# Mutating an antibody Fv against a bacterial sensory rhodopsin transducer

The target was a bacterial sensory rhodopsin transducer: MMVQEGNFTWVVPDGWLPPEGGEGDLINHESLMIMNTGAEQANLVIDIYFDDRPPVKGLAQIVEAERIKAIRLDKPEELGFRIPHATQYALRIRSNVKVIVQYGRMDVRQSNLAYYGTMAYPVN

The starting Fv, numbered sequentially along each chain, was: VH: EVQLVQSGAEVKKPGESLKISCKGSGYTFTNYEIGWVRQMPGKGLEWMGMIDADDSDIYYSEKFKVQVTISADKSISTAYLQWSSLKASDTAMYYCARTDWNKYFVMDYWGQGTLVTVSS VL: DIVMTQTPLSLSVTPGQPASISCRSSQSLQLGKNNLFVHWYLQKPGQSPQLLIYEGSKRFSGVPDRFSGSGSGTDFTLKISRVEAEDVGVYYCMQLLGVPYTFGQGTKVEIK

Computed backbone of the complex, before any changes:
């Protein structure tokens, strides 16, 4: 019997993709990090909620058994949808098996080079 | 045995409303989604959207979002596809299908289809 | 939208001979080494579609082993090793990676 760690549902209530900016390896972006410690593939659905327009639902993702995946939220080829810059949004991540989810934002528009990371909020 | 049974064929005039149904049996209805697929006469398949039967989350194809309403009543294991004002261009076969998100939202079992004919 | 392009659109096959149907997507449907966001359906004449292959290569329950799926990236193939009379119909590939989910145009398979 395989032990599954984490939760089936996670939310990130505060997403905000900074305006394009930065140089070289230090460019503005956001990332969603997903860890699957189990023996079965995680099949995930990402839903995007906005403060000013209807949600975009049903964006598929996978994380192989005993693997991680980092998804660039600024790259539509990775997410399956182009999130507008400077737009307030939130994420709901649902999985068929338990996973662990983390979110991060890099904003280098100022010389202090801000980086922000948090665990997503697990939902029962 | 998993079954999806759709309501019968409909003949309607432009401007009329219509609500067709899809009843699931032989499985736990609230553990799956119900997808809707249109097939215009002589044409291929078009995904219209799907509904999570448990919490009524709805995933629409943008093309169909303003044309139809997808809904469900989990107390009777039934999903619905509804038009407020039919057009002749809505003439098509409409299928419902059980969607299994554990297999990448594959539509594994399909209803028999509901033929909708809209003519003046 | 992700465009799914099938070739050929029509195929006449002598019974017992192999058949091959190609599906190409406008962007990669592969997110991992073994993870393909493509499914294959068969619609027999006068019937509802039925699932054949899911996740690119996995046979659905009750589907004969003469059906196989393969592919990677943007190129996917459904093969029938020995076509039988019951295999007549229209075959569709479908992607479920990006919203809206989309089907290919269909490939009509007939027995000659």
């Amino acid at each position: 019997m395989m032990v599954q760690e984490g939760n089936f549902t996670w939310v990130v209530p505060d997403g905000w993709l900074p305006p394009e900016g930065g140089e070289g390896d230090l460019i503005n972006h956001e990332s969603l990090m997903i860890m699957n410690t189990g023996a079965e593939q995680a099949n995930l659905v990402i839903d995007i909620y906005f403060d000013d327009r209807p949600p975009v639902k049903g964006l598929a993702q996978i994380v192989e058994a005993e693997r991680i995946k980092a998804i660039r939220l600024d790259k539509p080829e990775e997410l399956g949808f182009r999130i507008p810059h400077a737009t307030q949004y939130a994420l709901r991540i649902r999985s068929n098996v338990k996973v662990i989810v983390q979110y991060g934002r890099m904003d280098v528009r100022q010389s202090n080079l801000a980086y922000y990371g948090t665990m997503a909020y697990p939902v029962n | 045995e998993v079954q999806l049974v759709q309501s019968g064929a409909e003949v309607k005039k432009p401007g009329e409303s219509l609500k067709i149904s899809c009843k699931g049996s032989g499985y736990t209805f609230t553990n799956y989604e119900i997808g809707w697929v249109r097939q215009m006469p002589g044409k291929g398949l078009e995904w219209m959207g799907m509904i999570d039967a448990d919490d009524s989350d709805i995933y629409y194809s943008e093309k169909f979002k303003v044309q139809v309403t997808i809904s469900a009543d989990k107390s009777i294991s039934t999903a619905y596809l509804q038009w407020s004002s039919l057009k002749a261009s809505d003439t098509a076969m409409y299928y419902c299908a059980r969607t299994d998100w554990n297999k990448y939202f594959v539509m594994d079992y399909w209803g028999q289809g509901t033929l909708v004919t809209v003519s003046s | 939208d992700i465009v799914m392009t099938q070739t050929p659109l029509s195929l006449s096959v002598t019974p017992g001979q192999p058949a091959s149907i190609s599906c190409r997507s406008s962007q990669s449907l592969q997110l991992g080494k073994n993870n393909l966001f493509v499914h294959w359906y068969l619609q027999k004449p006068g019937q509802s579609p039925q699932l054949l292959i899911y996740e690119g290569s996995k046979r659905f329950s009750g589907v004969p082993d003469r059906f196989s799926g393969s592919g990677s990236g943007t190129d996917f193939t459904l093969k029938i090793s020995r076509v039988e009379a019951e295999d007549v119909g229209v075959y569709y590939c479908m992607q479920l990676l990006g919203v809206p989910y989309t089907f290919g145009q269909g490939t009509k398979v007939e027995i000659k």

All structures and binding outcomes here were computed, and none was measured.

## Design 1: heavy I58→T + light G98→R

Combining heavy I58→T in CDR-H2 with light G98→R in CDR-L3 improved predicted binding. Heavy I58 had only grazed target K57, whereas the threonine hydrogen-bonded to it through its backbone. Light G98 had made no consistent contact, but the arginine, with its long aliphatic stem, lay against target L59. Heavy W101 also gained a hydrogen bond to the backbone of target N43. Either mutation could have supplied the gain, and both were carried forward into the parent sequence, the baseline for the next design.

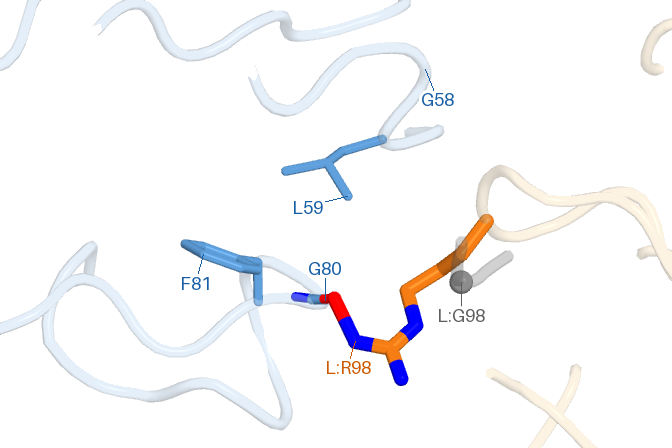
Light G98→R near target G58, L59, G80 and F81, with the old side chain in gray, the new one in orange and target residues in blue. In every panel, a dashed line is a polar contact in that particular model; the text goes by what most predictions agree on, which may be fewer bonds.

## Design 2: heavy D57→Y + heavy W101→H

Heavy D57→Y in CDR-H2 and heavy W101→H in CDR-H3 produced a large predicted loss. The aspartate had formed salt bridges with target K57, R92 and R94, despite lying near the like-charged target D47. The tryptophan had hydrogen-bonded to the backbone of target N43 and covered target V45, R94, S95 and N96. The variant could not be placed reliably on the target. Losing the charge, shrinking the ring or both may have been responsible, and the parent sequence was retained.

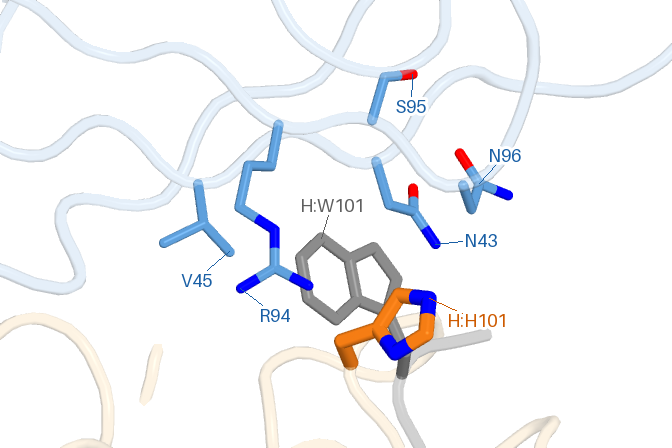
Heavy W101→H with target N43, V45, R94, S95 and N96.

## Design 3: light R98→S

Predicted binding was essentially unchanged by light R98→S. Where the arginine had rested on target L59, the serine only brushed target G58 and L59. Neither the positive charge nor the long side chain therefore seemed to contribute much. The parent sequence kept its arginine.

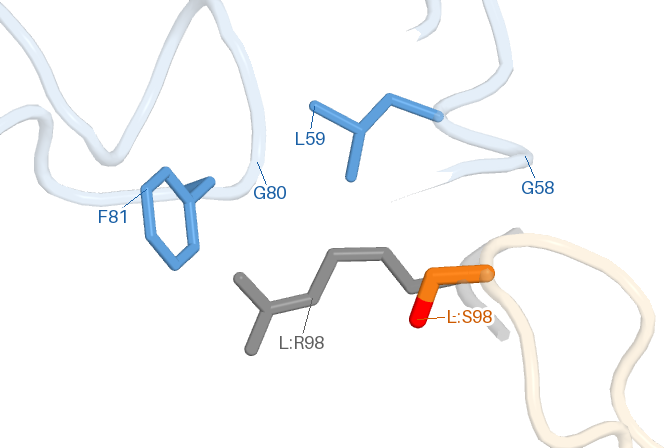
Light R98→S with target G58, L59, G80 and F81.

## Design 4: light Y101→S

With light Y101→S in CDR-L3, predicted affinity was much lower. The tyrosine had made only glancing contact with target G58, and the variant had no dependable modelled complex, so direct contacts did not explain the loss. Aromatic residues at this end of CDR-L3 often pack between the antibody chains, and the ring may have supported the binding loops. The mutation was dropped.

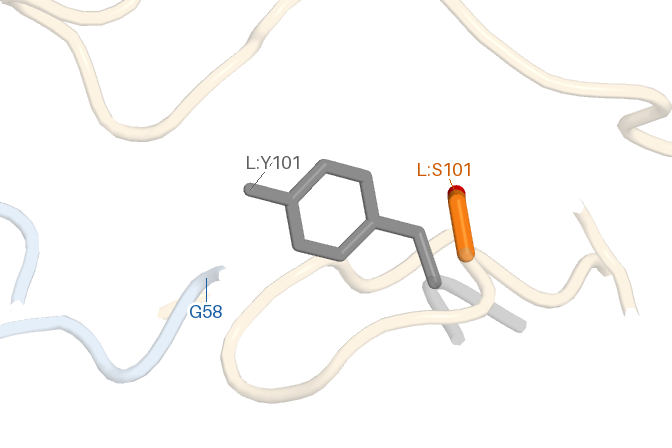
Light Y101→S with target G58.

## Design 5: heavy D55→S + light R98→Y

The design carrying heavy D55→S in CDR-H2 and light R98→Y greatly underperformed the parent sequence in silico. Heavy D55 had formed a salt bridge with target R94, and light R98 had leaned on target L59. The variant's position was too uncertain to assign new contacts. Serine removed a charge and tyrosine introduced a rigid, bulky ring, but their effects could not be separated. Neither was kept.

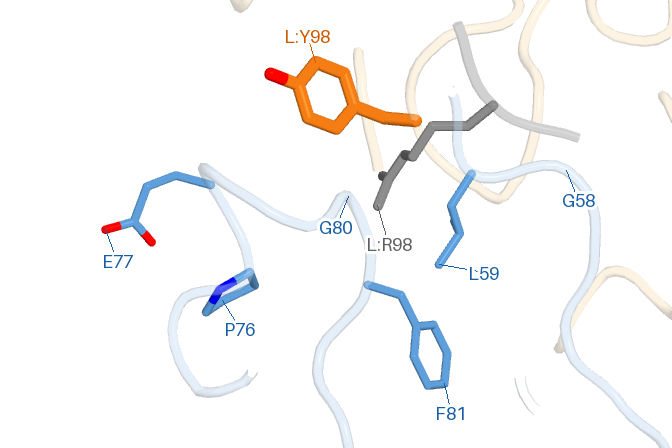
Light R98→Y with target G58, L59, P76, E77, G80 and F81.

## Design 6: heavy E33→W

Heavy E33→W in CDR-H1 produced a large predicted gain. The glutamate had no persistent contact with the target, while the tryptophan packed against target R94. An indole ring offers a broad, electron-rich face that suits the flat, positively charged end of an arginine. That pairing probably explained the gain, although removing an acid near the acidic CDR-H2 may also have helped. This design became the parent sequence.

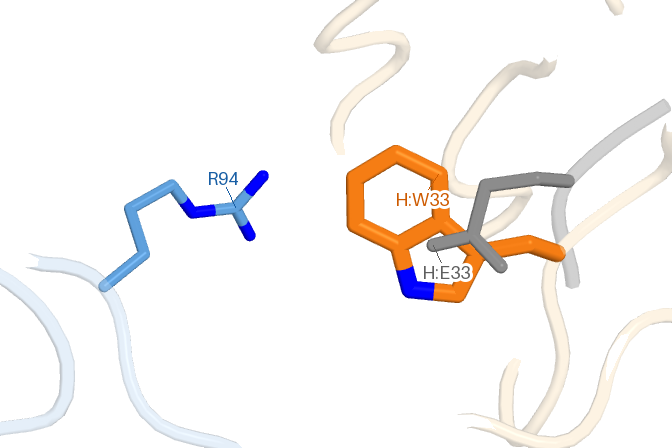
Heavy E33→W with target R94.

## Design 7: heavy W101→Y + light V99→K

Predicted binding was sharply reduced by heavy W101→Y together with light V99→K in CDR-L3. The tryptophan had hydrogen-bonded to target N43 and lain across target N43, V45, R94, S95 and N96. The valine had sat against target K57 and G58, sharing a backbone hydrogen bond with the former. No trustworthy arrangement emerged for the variant. A lysine beside target K57 could have been repelled, but the change of ring could also have contributed. The parent sequence stood.

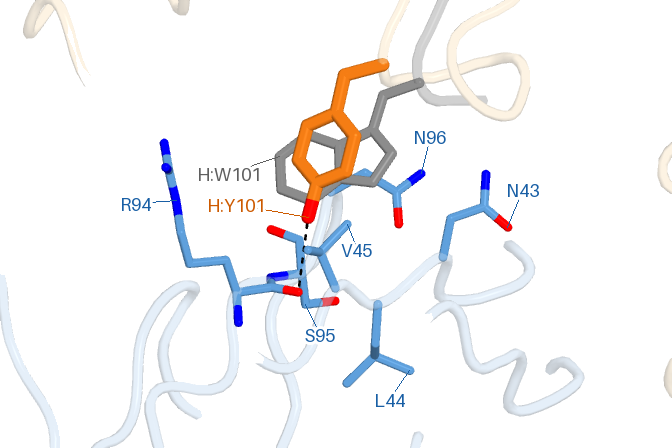
Heavy W101→Y with target N43, L44, V45, R94, S95 and N96.

## Design 8: heavy D52→Y + heavy D55→E

The CDR-H2 pair heavy D52→Y + heavy D55→E left predicted affinity about the same. Both aspartates had formed salt bridges with target R94, and neither replacement held a steady contact. Elsewhere, heavy Y59 gained a hydrogen bond to target R94, as did light N35 to target K69. These bonds may have compensated, or the salt bridges may have been worth little, as is common near solvent. The mutations were not adopted.

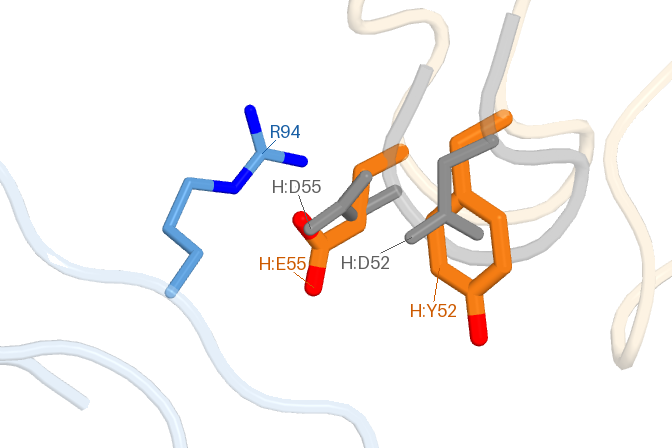
Heavy D52→Y + heavy D55→E with target R94.

## Design 9: light L96→V + light L97→I

The design carrying light L96→V + light L97→I in CDR-L3 outperformed the parent sequence in silico. Contacts at the mutated positions did not show why: light 96 still only skimmed target A60, and light 97 kept its backbone-to-backbone hydrogen bond with that residue. Light L31 in CDR-L1, however, gained packing against target A60. The β-branched side chains may have subtly adjusted the neighboring loops. Both mutations entered the parent sequence, with their separate contributions unknown.

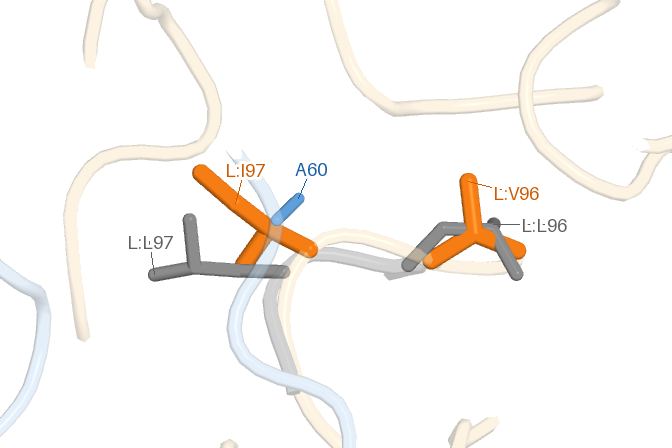
Light L96→V + light L97→I with target A60.

## Design 10: heavy Y59→H + heavy W101→N

Heavy Y59→H in CDR-H2, combined with heavy W101→N, made predicted affinity much lower. The tyrosine had hydrogen-bonded to target D47 and packed against target D47, K57 and G58, whereas histidine retained only the contact with target K57. At heavy 101, asparagine scarcely reached target N43, giving up the tryptophan's hydrogen bonds there and its coverage of target R94, S95 and N96.

Heavy D57 also lost its packing on target R94 and gained a salt bridge with target K57, while coming close to the like-charged target D47. Reduced aromatic surface was a plausible cause of the loss, though neither mutation was isolated. Both were discarded.

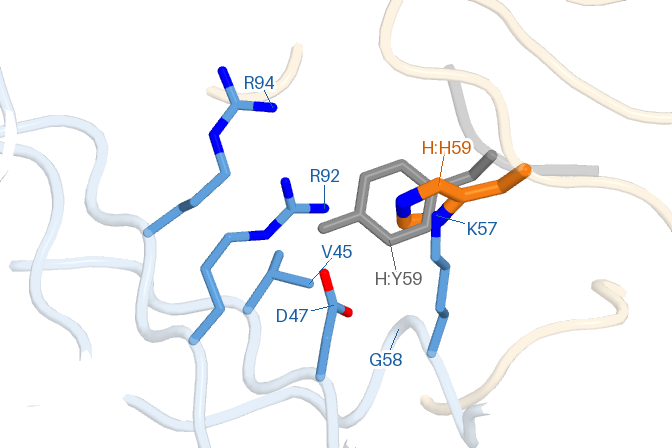
Heavy Y59→H with target V45, D47, K57, G58, R92 and R94.

## Design 11: heavy N102→L + light I97→S

A large predicted loss followed heavy N102→L in CDR-H3 with light I97→S. The asparagine had hydrogen-bonded to target N96 and, through its backbone, to target N43. The isoleucine had paired its backbone with that of target A60. The variant yielded no reliable binding geometry. Leucine cannot form side-chain hydrogen bonds, and serine might have loosened CDR-L3, so either could have mattered. The parent sequence was retained.

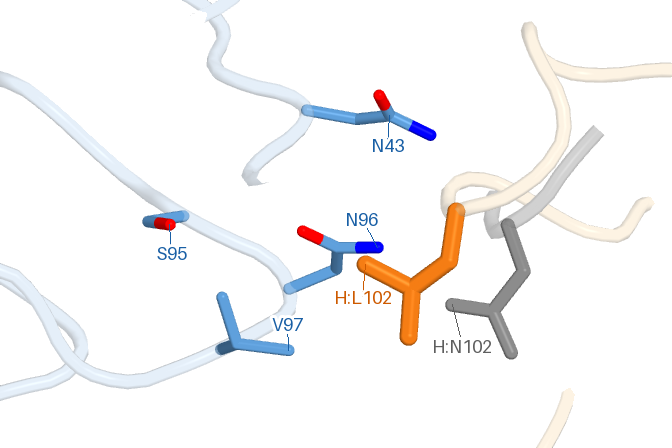
Heavy N102→L, with the variant laid onto the parent sequence's pose, beside target N43, S95, N96 and V97.

## Design 12: heavy W101→F

On its own, heavy W101→F left predicted binding roughly unchanged. Phenylalanine lost the indole's hydrogen bond to the backbone of target N43, but kept the bond made by its own backbone and packed against target N43, L44, S95 and N96. Heavy Y104 exchanged its hydrogen bond to target Q41 for packing on target L44 and a bond to that residue's backbone. Heavy Y59 replaced heavy F105 against target V45.

A nonpolar aromatic ring thus appeared sufficient at heavy 101, given some adjustment around it. The parent sequence kept tryptophan.

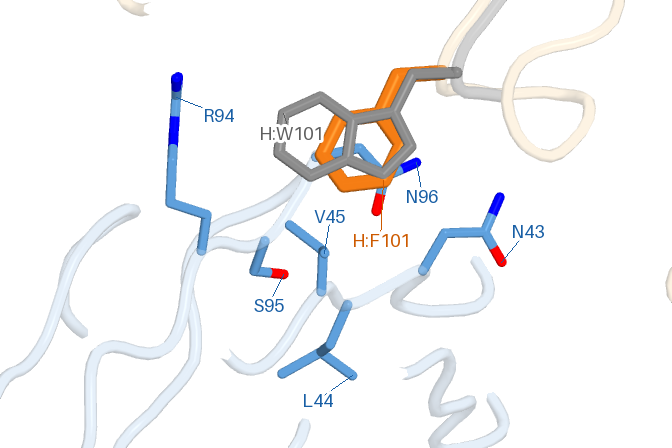
Heavy W101→F with target N43, L44, V45, R94, S95 and N96.

## Design 13: heavy N102→L + light I97→F

Pairing heavy N102→L with light I97→F greatly reduced predicted binding. The leucine touched target N96 but lacked the asparagine's hydrogen bonds to target N43 and N96, and the backbone of heavy W101 also lost its bond to target N43. Light F97 preserved the backbone link to target A60. In CDR-H2, heavy D57 and T58 gained polar contacts with target K57, while heavy Y59 shifted its packing from target D47 to V45.

The lost hydrogen bonds, together with design 11, cast suspicion on heavy N102→L, although it was never tested alone. Neither mutation was carried forward.

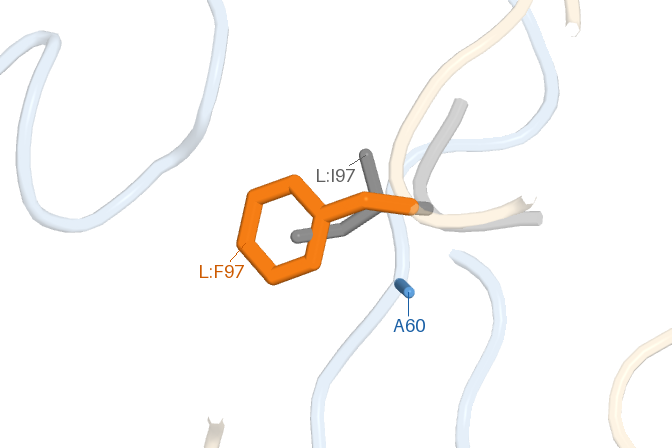
Light I97→F with target A60.

## Design 14: heavy Y59→D + light V99→T

Predicted affinity stayed about level with heavy Y59→D + light V99→T. The aspartate traded the tyrosine's contacts with target D47, K57 and G58 for a salt bridge with target R94. Meanwhile, heavy D52 and D55 lost their salt bridges to that arginine, and heavy D57 stopped packing against it. The threonine stayed against target G58 and replaced the valine's packing on target K57 with hydrogen bonds to its backbone. Gains and losses may have cancelled, and the parent sequence stood.

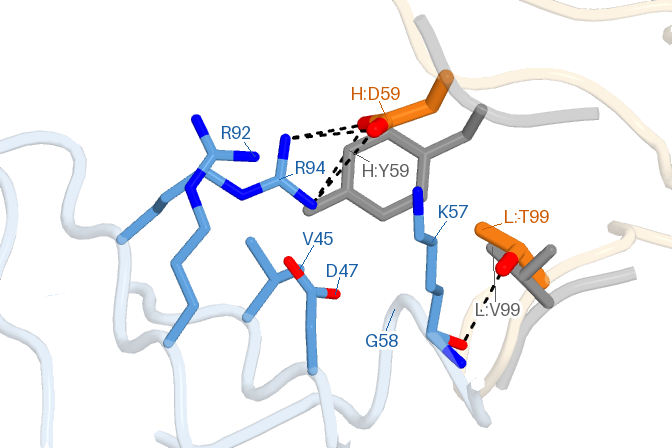
Heavy Y59→D + light V99→T with target V45, D47, K57, G58, R92 and R94.

## Heavy E33→W + heavy I58→T + light L96→V + light L97→I + light G98→R

Design 9, which carried these accumulated mutations, was the best overall. It greatly outperformed the starting Fv in silico, and its interface was modelled with confidence.

Its sequence was: VH: EVQLVQSGAEVKKPGESLKISCKGSGYTFTNYWIGWVRQMPGKGLEWMGMIDADDSDTYYSEKFKVQVTISADKSISTAYLQWSSLKASDTAMYYCARTDWNKYFVMDYWGQGTLVTVSS VL: DIVMTQTPLSLSVTPGQPASISCRSSQSLQLGKNNLFVHWYLQKPGQSPQLLIYEGSKRFSGVPDRFSGSGSGTDFTLKISRVEAEDVGVYYCMQVIRVPYTFGQGTKVEIK

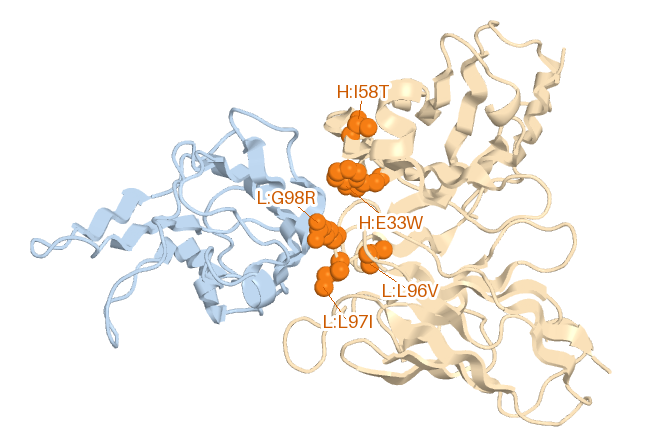
The whole final complex, with the target in pale blue, the binder in pale orange and side chains that differ from the start as orange spheres.

## What the predictions favored

Around target R94, the predictions favored tryptophan at heavy 33, the only mutation to give a large predicted gain alone. Heavy D52, D55 and D57 supplied complementary charge, although the salt bridges from heavy 52 and 55 could be exchanged for other contacts.

Against target N43 and N96, they favored a nonpolar aromatic residue at heavy 101, either tryptophan or phenylalanine, and apparently a hydrogen-bonding asparagine at heavy 102. Heavy Y104 and F105 extended this surface to target Q41 and V45, but were never varied.

Along target K57 to I62, the preferred design combined heavy T58 and Y59 with β-branched residues at light 96, 97 and 99, a backbone bond to target A60, and packing from light L31, N35 and F37. Light 98 accepted arginine or serine.

The clearest change to avoid was light Y101→S, despite that tyrosine's slight contact with the target. The other warnings came from paired mutations and were less certain: histidine, asparagine or tyrosine at heavy 101, leucine at heavy 102 and lysine at light 99 all accompanied large predicted losses, and their partner mutations remained suspect too.